The target is a DUF6302 family protein from Streptomyces, or possibly one domain of it. Its binding site spans helices, strands and loops, mixing aromatic side chains with charged ones. The binder is a 71-residue minibinder that meets it mainly through a long loop and its third helix. The structures here are modeled, so read every effect on binding as a prediction rather than a measurement.

Target sequence: MTTVRPINPYLLPARMAYDYEYFAERLADPSLLESALAVCVHRAPLLAVPVGGKRLGGYMSLDLLILAEKTRSLLAGRDGFPNVRVRPSPYRDTCHVVEWGGQPPVCDYADAARGQFYGYSEAAILRFFSGQGPPTPSSTAGQLSPTMP

Starting binder sequence: MSERERRLLKRRIERLRRLIDRHRAPPFDDNPLVGSGYNSRVVDEATDEELRLIERFLRKQLRYARRRFRR

## L53I, F57W and Q61Y

In the binder's third helix, L53 rests on target V4, P6, I7 and H42, F57 on V41, H42, S61 to D63 and C95, and Q61 on C95. Might L53I, F57W and Q61Y make this a weaker binder?

Yes, it is predicted to be weaker. The pose shifts: I53 keeps only H42, W57 gains L46 but loses H42, S61 and C95, and Y61 touches S61 and C95. The reshaped helix face probably fits less well, though no single mutation can be blamed.

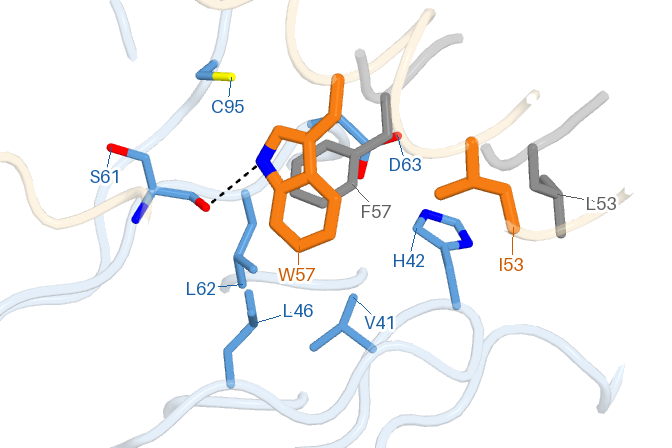
F57W and L53I near target V41, H42 and L62, with old side chains gray, new ones orange and target residues blue. Here and below, any dashes link polar atoms that lie close in one sampled model; the text follows the consensus of the predictions, so the two can differ.

## K60E

Binder K60, in the third helix, forms a salt bridge with target D93, hydrogen-bonds to the backbone of D63 and touches T94. Is K60E expected to increase affinity?

No, a large decrease is expected, and the variant has no reliable docked position. A negative charge between two target aspartates probably replaces attraction with repulsion.

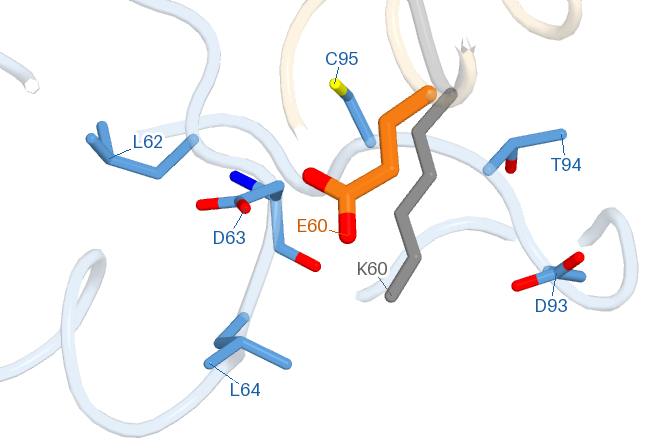
K60E overlaid on the earlier pose, near target D63, D93 and T94.

## R22A

Binder R22, in the first helix, makes no lasting contact with the target. Should we expect R22A to leave binding intact, or change it?

The prediction is a change for the better, and this becomes the best design so far. A22 makes no lasting contact either. Elsewhere, binder Q61 gains a hydrogen bond to the target's S61 backbone and binder Y64 reaches C95 and V97, while F57 and D30 lose some contacts. The effect seems indirect, and the contacts do not explain it.

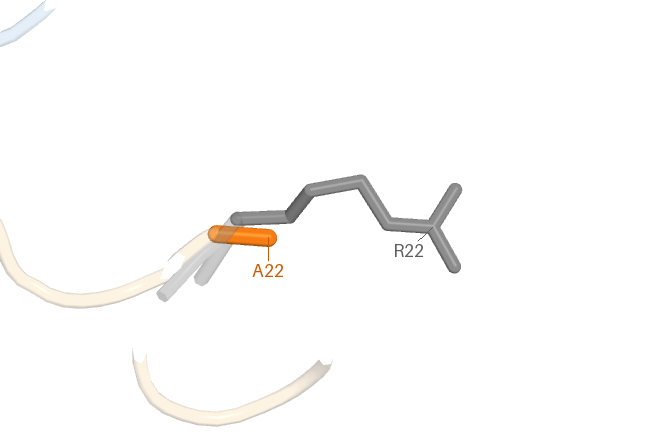
R22A, with no target residue close enough to draw.

## F28Y, E50Q and F57Y

Binder loop residue F28 nestles among target D111, R114, G115, Y120, I125 and F128. E50 pairs with target R43, and F57 now lies against V41, H42, L62 and D63. Do F28Y, E50Q and F57Y weaken binding?

Yes, greatly, by prediction, and no convincing complex forms. Added hydroxyls may crowd the two ring sites, and glutamine cannot form the salt bridge, but these effects cannot be separated.

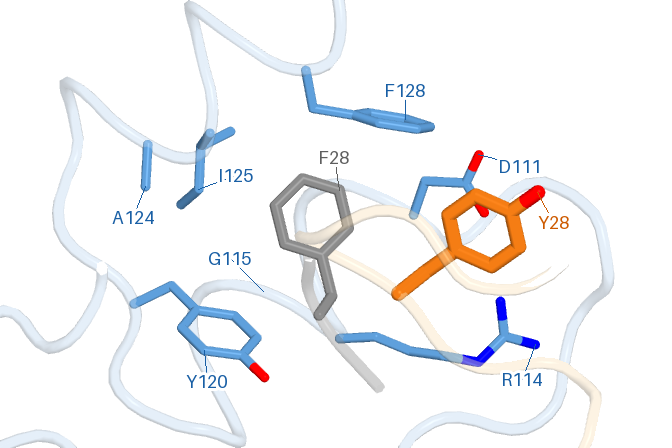
F28Y beside target G115, Y120, I125 and F128.

## P32E

In the binder's loop, P32 lies against target Y22 and F23. Is P32E expected to raise affinity?

No, a decrease is expected. E32 hydrogen-bonds to Y22 but leaves F23, the pose shifts, and binder D29 loses its backbone hydrogen bond to Y120. Proline's rigid, nonpolar ring probably suits this aromatic patch better than a flexible acid.

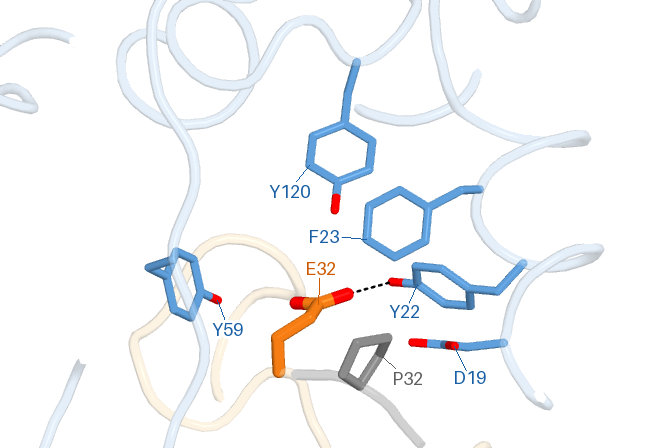
P32E beside target Y22 and F23.

## P27I, Y38L and Q61M

Binder P27 touches target Y120 and F128, with backbone hydrogen bonds to Y22 and Y120. Y38 bonds to the target's V41 backbone and touches H42 and A44, while Q61 bonds to S61 and touches C95. Will P27I, Y38L and Q61M leave binding intact, or change it?

They change it for the worse, as modeled. In a shifted pose, I27 keeps only F128, L38 loses steady contact and M61 keeps only C95. The lost hydrogen bonds plausibly contribute.

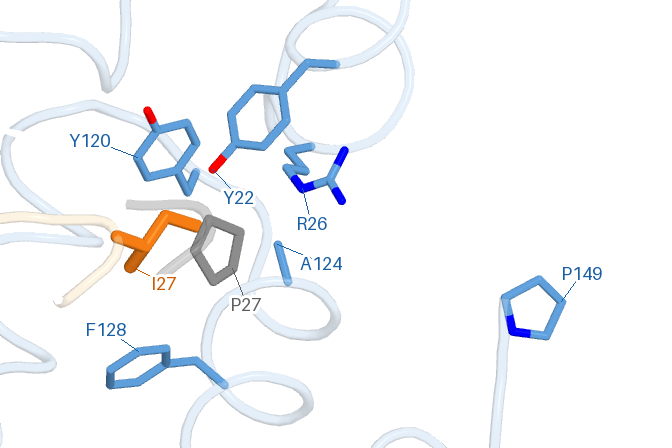
P27I near target Y22, Y120 and F128.

## A25L, F57L and Y64I

Binder loop residue A25 grazes target F128. In the third helix, F57 covers the patch around V41 and L62, and Y64 lies on target S61, C95 and V97. Might A25L, F57L and Y64I give a weaker binder?

Yes, a much weaker one is predicted, with no dependable placement. Leucine may fill F57's site poorly, though either other mutation could be responsible.

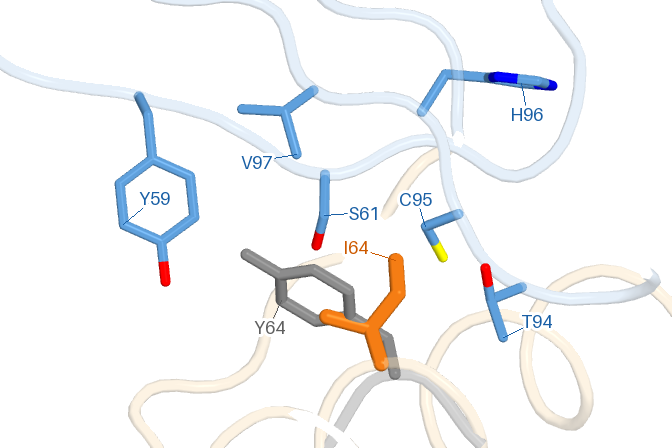
Y64I overlaid on the earlier pose, near target S61, C95 and V97.

## P32T, K60P and R63F

Binder P32 sits on target Y22 and F23, K60 contacts target D63, D93 and T94, and R63 forms a salt bridge with D93. Should P32T, K60P and R63F increase affinity?

No, a steep drop is expected, and docking becomes uncertain. Two positive charges disappear beside an acidic patch, and proline may also disrupt the third helix.

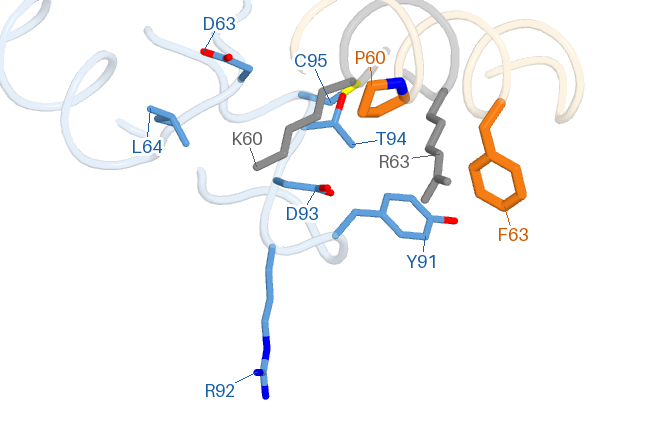
K60P and R63F near target D63, D93 and T94.

## F57E

The ring of binder F57 contacts target V41, H42, L62 and D63. Does F57E preserve binding, or alter it?

Predicted binding becomes far worse, with no credible bound arrangement. Glutamate probably fails by placing a charge against nonpolar side chains and next to an aspartate.

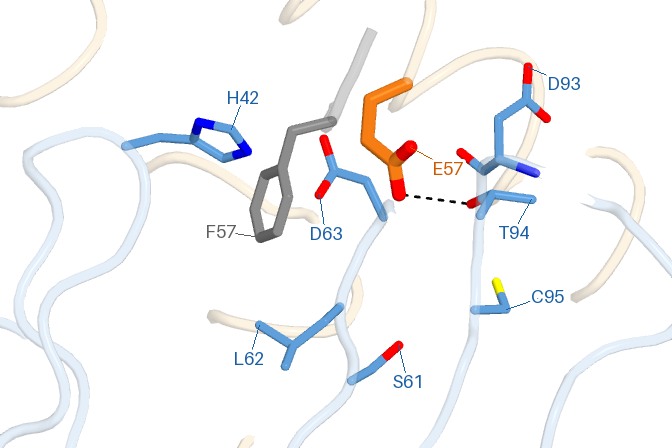
F57E near target H42, L62 and D63.

## V34S, E50D and I54N

Binder loop residue V34 touches target L46. In the third helix, E50 pairs with R43 and I54 brushes H42. Would V34S, E50D and I54N weaken the binder?

Yes, sharply, according to the prediction, and its position on the target is unresolved. Aspartate may be too short for the salt bridge, while the other mutations remove nonpolar surface that could support the interface or fold.

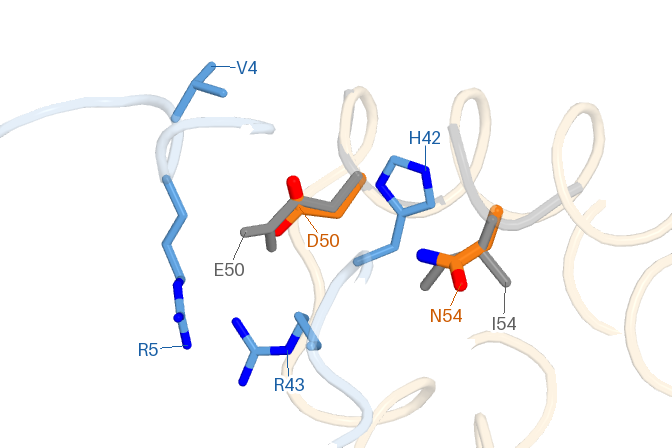
E50D and I54N overlaid on the earlier pose, near target H42 and R43.

## P27A, L33A and E50R

Binder P27 lies by target Y120 and F128, L33 touches Y18, D19 and Y22, and E50 pairs with R43. Are P27A, L33A and E50R expected to improve affinity?

No, a large loss is expected, without a trustworthy pose. Arginine facing target R43 suggests repulsion, although the loop mutations may contribute.

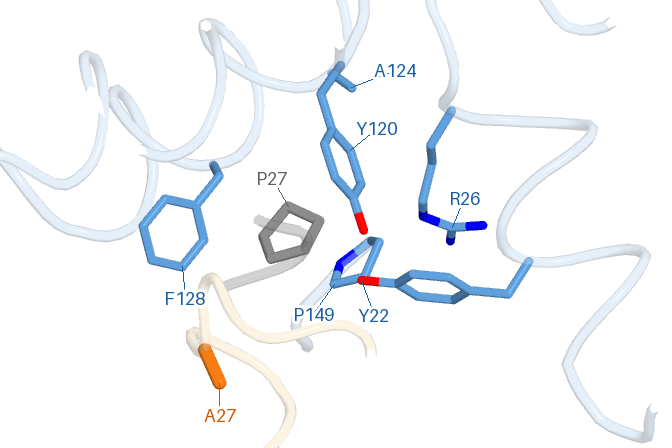
P27A overlaid on the earlier pose, near target Y22, Y120 and F128.

## L33G, Y64Q and F69L

Binder L33 rests on target Y18, D19 and Y22, and Y64 on S61, C95 and V97. F69, late in the third helix, has no lasting target contact. Should we expect L33G, Y64Q and F69L to leave binding intact, or change it?

The prediction is a large change for the better, making this the best design so far, with R22A retained. The pose shifts: G33 only grazes Y18, Q64 lies on T94 and C95, and L69 brushes L144. Binder N31 gains hydrogen bonds to Y18 and D19, and D30 regains a backbone bond to Y59. Glycine may let the loop settle into these bonds, but no variant isolates its contribution.

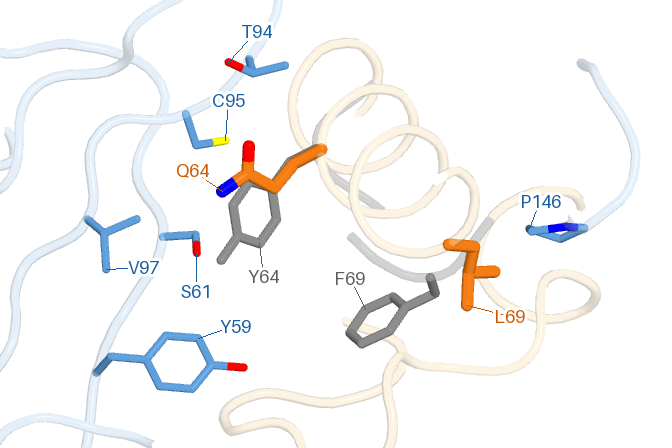
Y64Q and F69L with target S61, T94, C95 and P146.

## D30T, K60W and R63Q

Binder loop residue D30 forms a salt bridge with target R55, hydrogen-bonds with Y59 and touches F23. K60 and R63 face the target's acidic D93 region. Do D30T, K60W and R63Q make a weaker binder?

Yes, a far weaker one is predicted, with no settled binding mode. Removing complementary charges from both loop and helix is a likely cause.

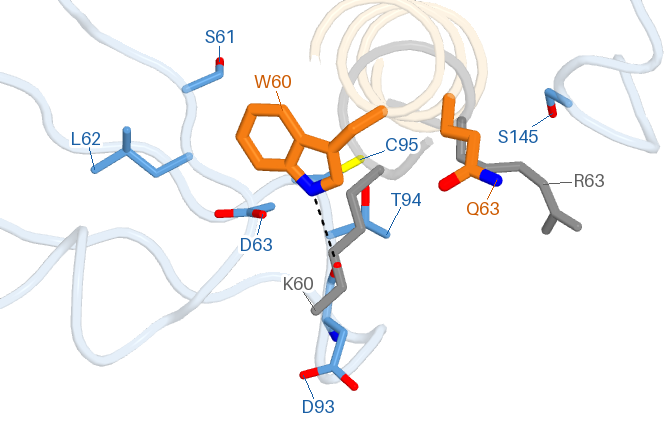
K60W and R63Q near target D63, D93 and T94.

## E49I

Binder E49, in the third helix, makes only glancing contact with target R5. Is E49I expected to increase affinity?

No, a large decrease is expected. I49 touches T3, the pose shifts, and binder N31 loses its hydrogen bonds to Y18, D19 and L47. The acid may help orient the binder near R5, but such slight contact hardly explains the size of the loss.

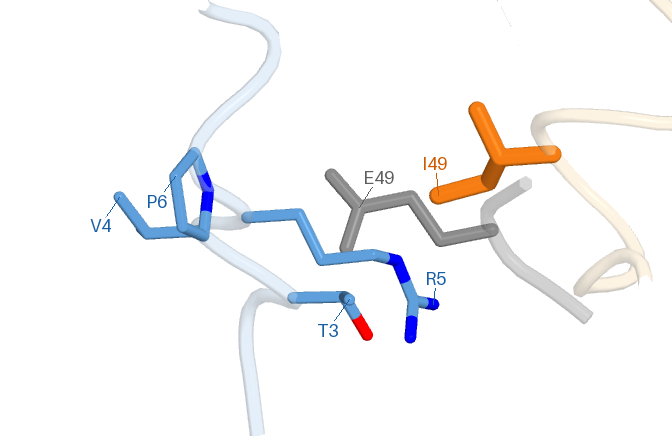
E49I beside target T3 and R5.

## F28P, P32V and S36G

In the binder's loop, F28 fills the pocket including target Y120, I125, F128 and F129. P32 touches Y22 and F23 and bonds to Y18 through its backbone, while S36 rests on Y18. Will F28P, P32V and S36G preserve binding, or change it?

They make modeled binding much worse. P28 merely skims G115 and Y120, V32 keeps only Y22, and G36 just brushes Y18. Binder N31 also loses its bonds to Y18 and D19. The emptied pocket is a plausible cause, though not an isolated one.

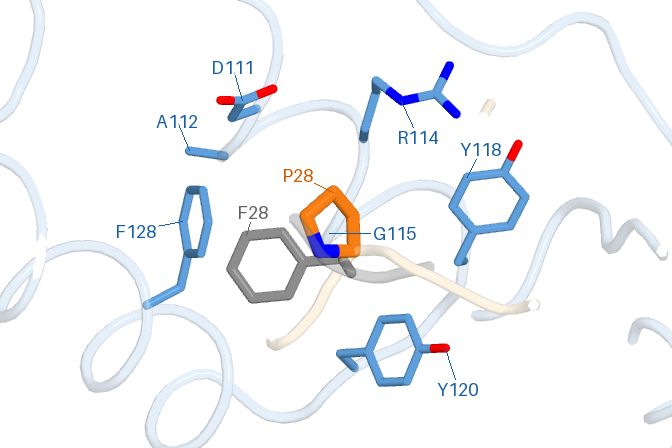
F28P near target G115, Y120 and F128.

## D30M

Binder D30 pairs with target R55, hydrogen-bonds with Y59 and touches F23. Might D30M weaken binding?

Yes, the predicted loss is large, and no reliable complex emerges. Methionine offers neither the charge nor the side-chain oxygens that probably secure the loop here.

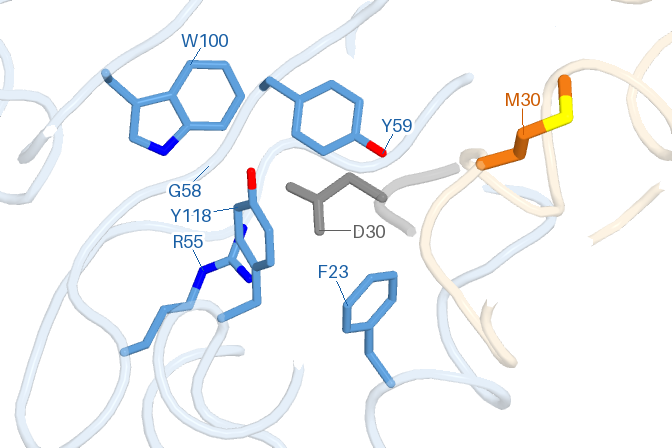
D30M overlaid on the earlier pose, near target F23, R55 and Y59.

## The best design and the target's preferences

The best design overall carries R22A, L33G, Y64Q and F69L. It is predicted to bind far better than the start, with a confidently modeled interface.

Final binder sequence: MSERERRLLKRRIERLRRLIDAHRAPPFDDNPGVGSGYNSRVVDEATDEELRLIERFLRKQLRQARRRLRR

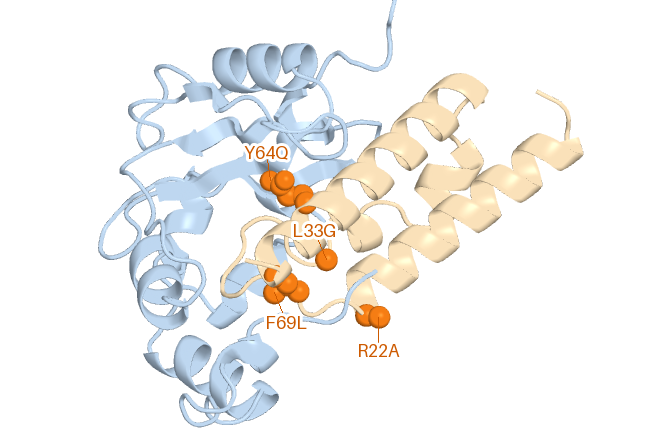
The final complex, with the target pale blue, the binder pale orange and the changed side chains as orange spheres.

In the binder's loop, the predictions favor an acid at 30 for target R55 and Y59, and proline at 32 against Y22 and F23. The best design also has F28 in the pocket by Y120 and F128, N31 bonding to Y18 and D19, and Y38 reaching the V41 backbone.

Along the third helix, they favor glutamate at 49, phenylalanine at 57 by target V41 and L62, and lysine at 60 by D63 and D93. Keeping E50 for R43, L53 for P6 and I7, and R63 for D93 also looks prudent, though these change only alongside other mutations. Likewise, G33, Q64 and L69 are supported only as a set.

The predictions argue against acids at binder positions 32, 57 and 60, and against replacing D30 or E49 with nonpolar side chains. They also caution that extra bulk need not help, and that a residue making little contact can still matter.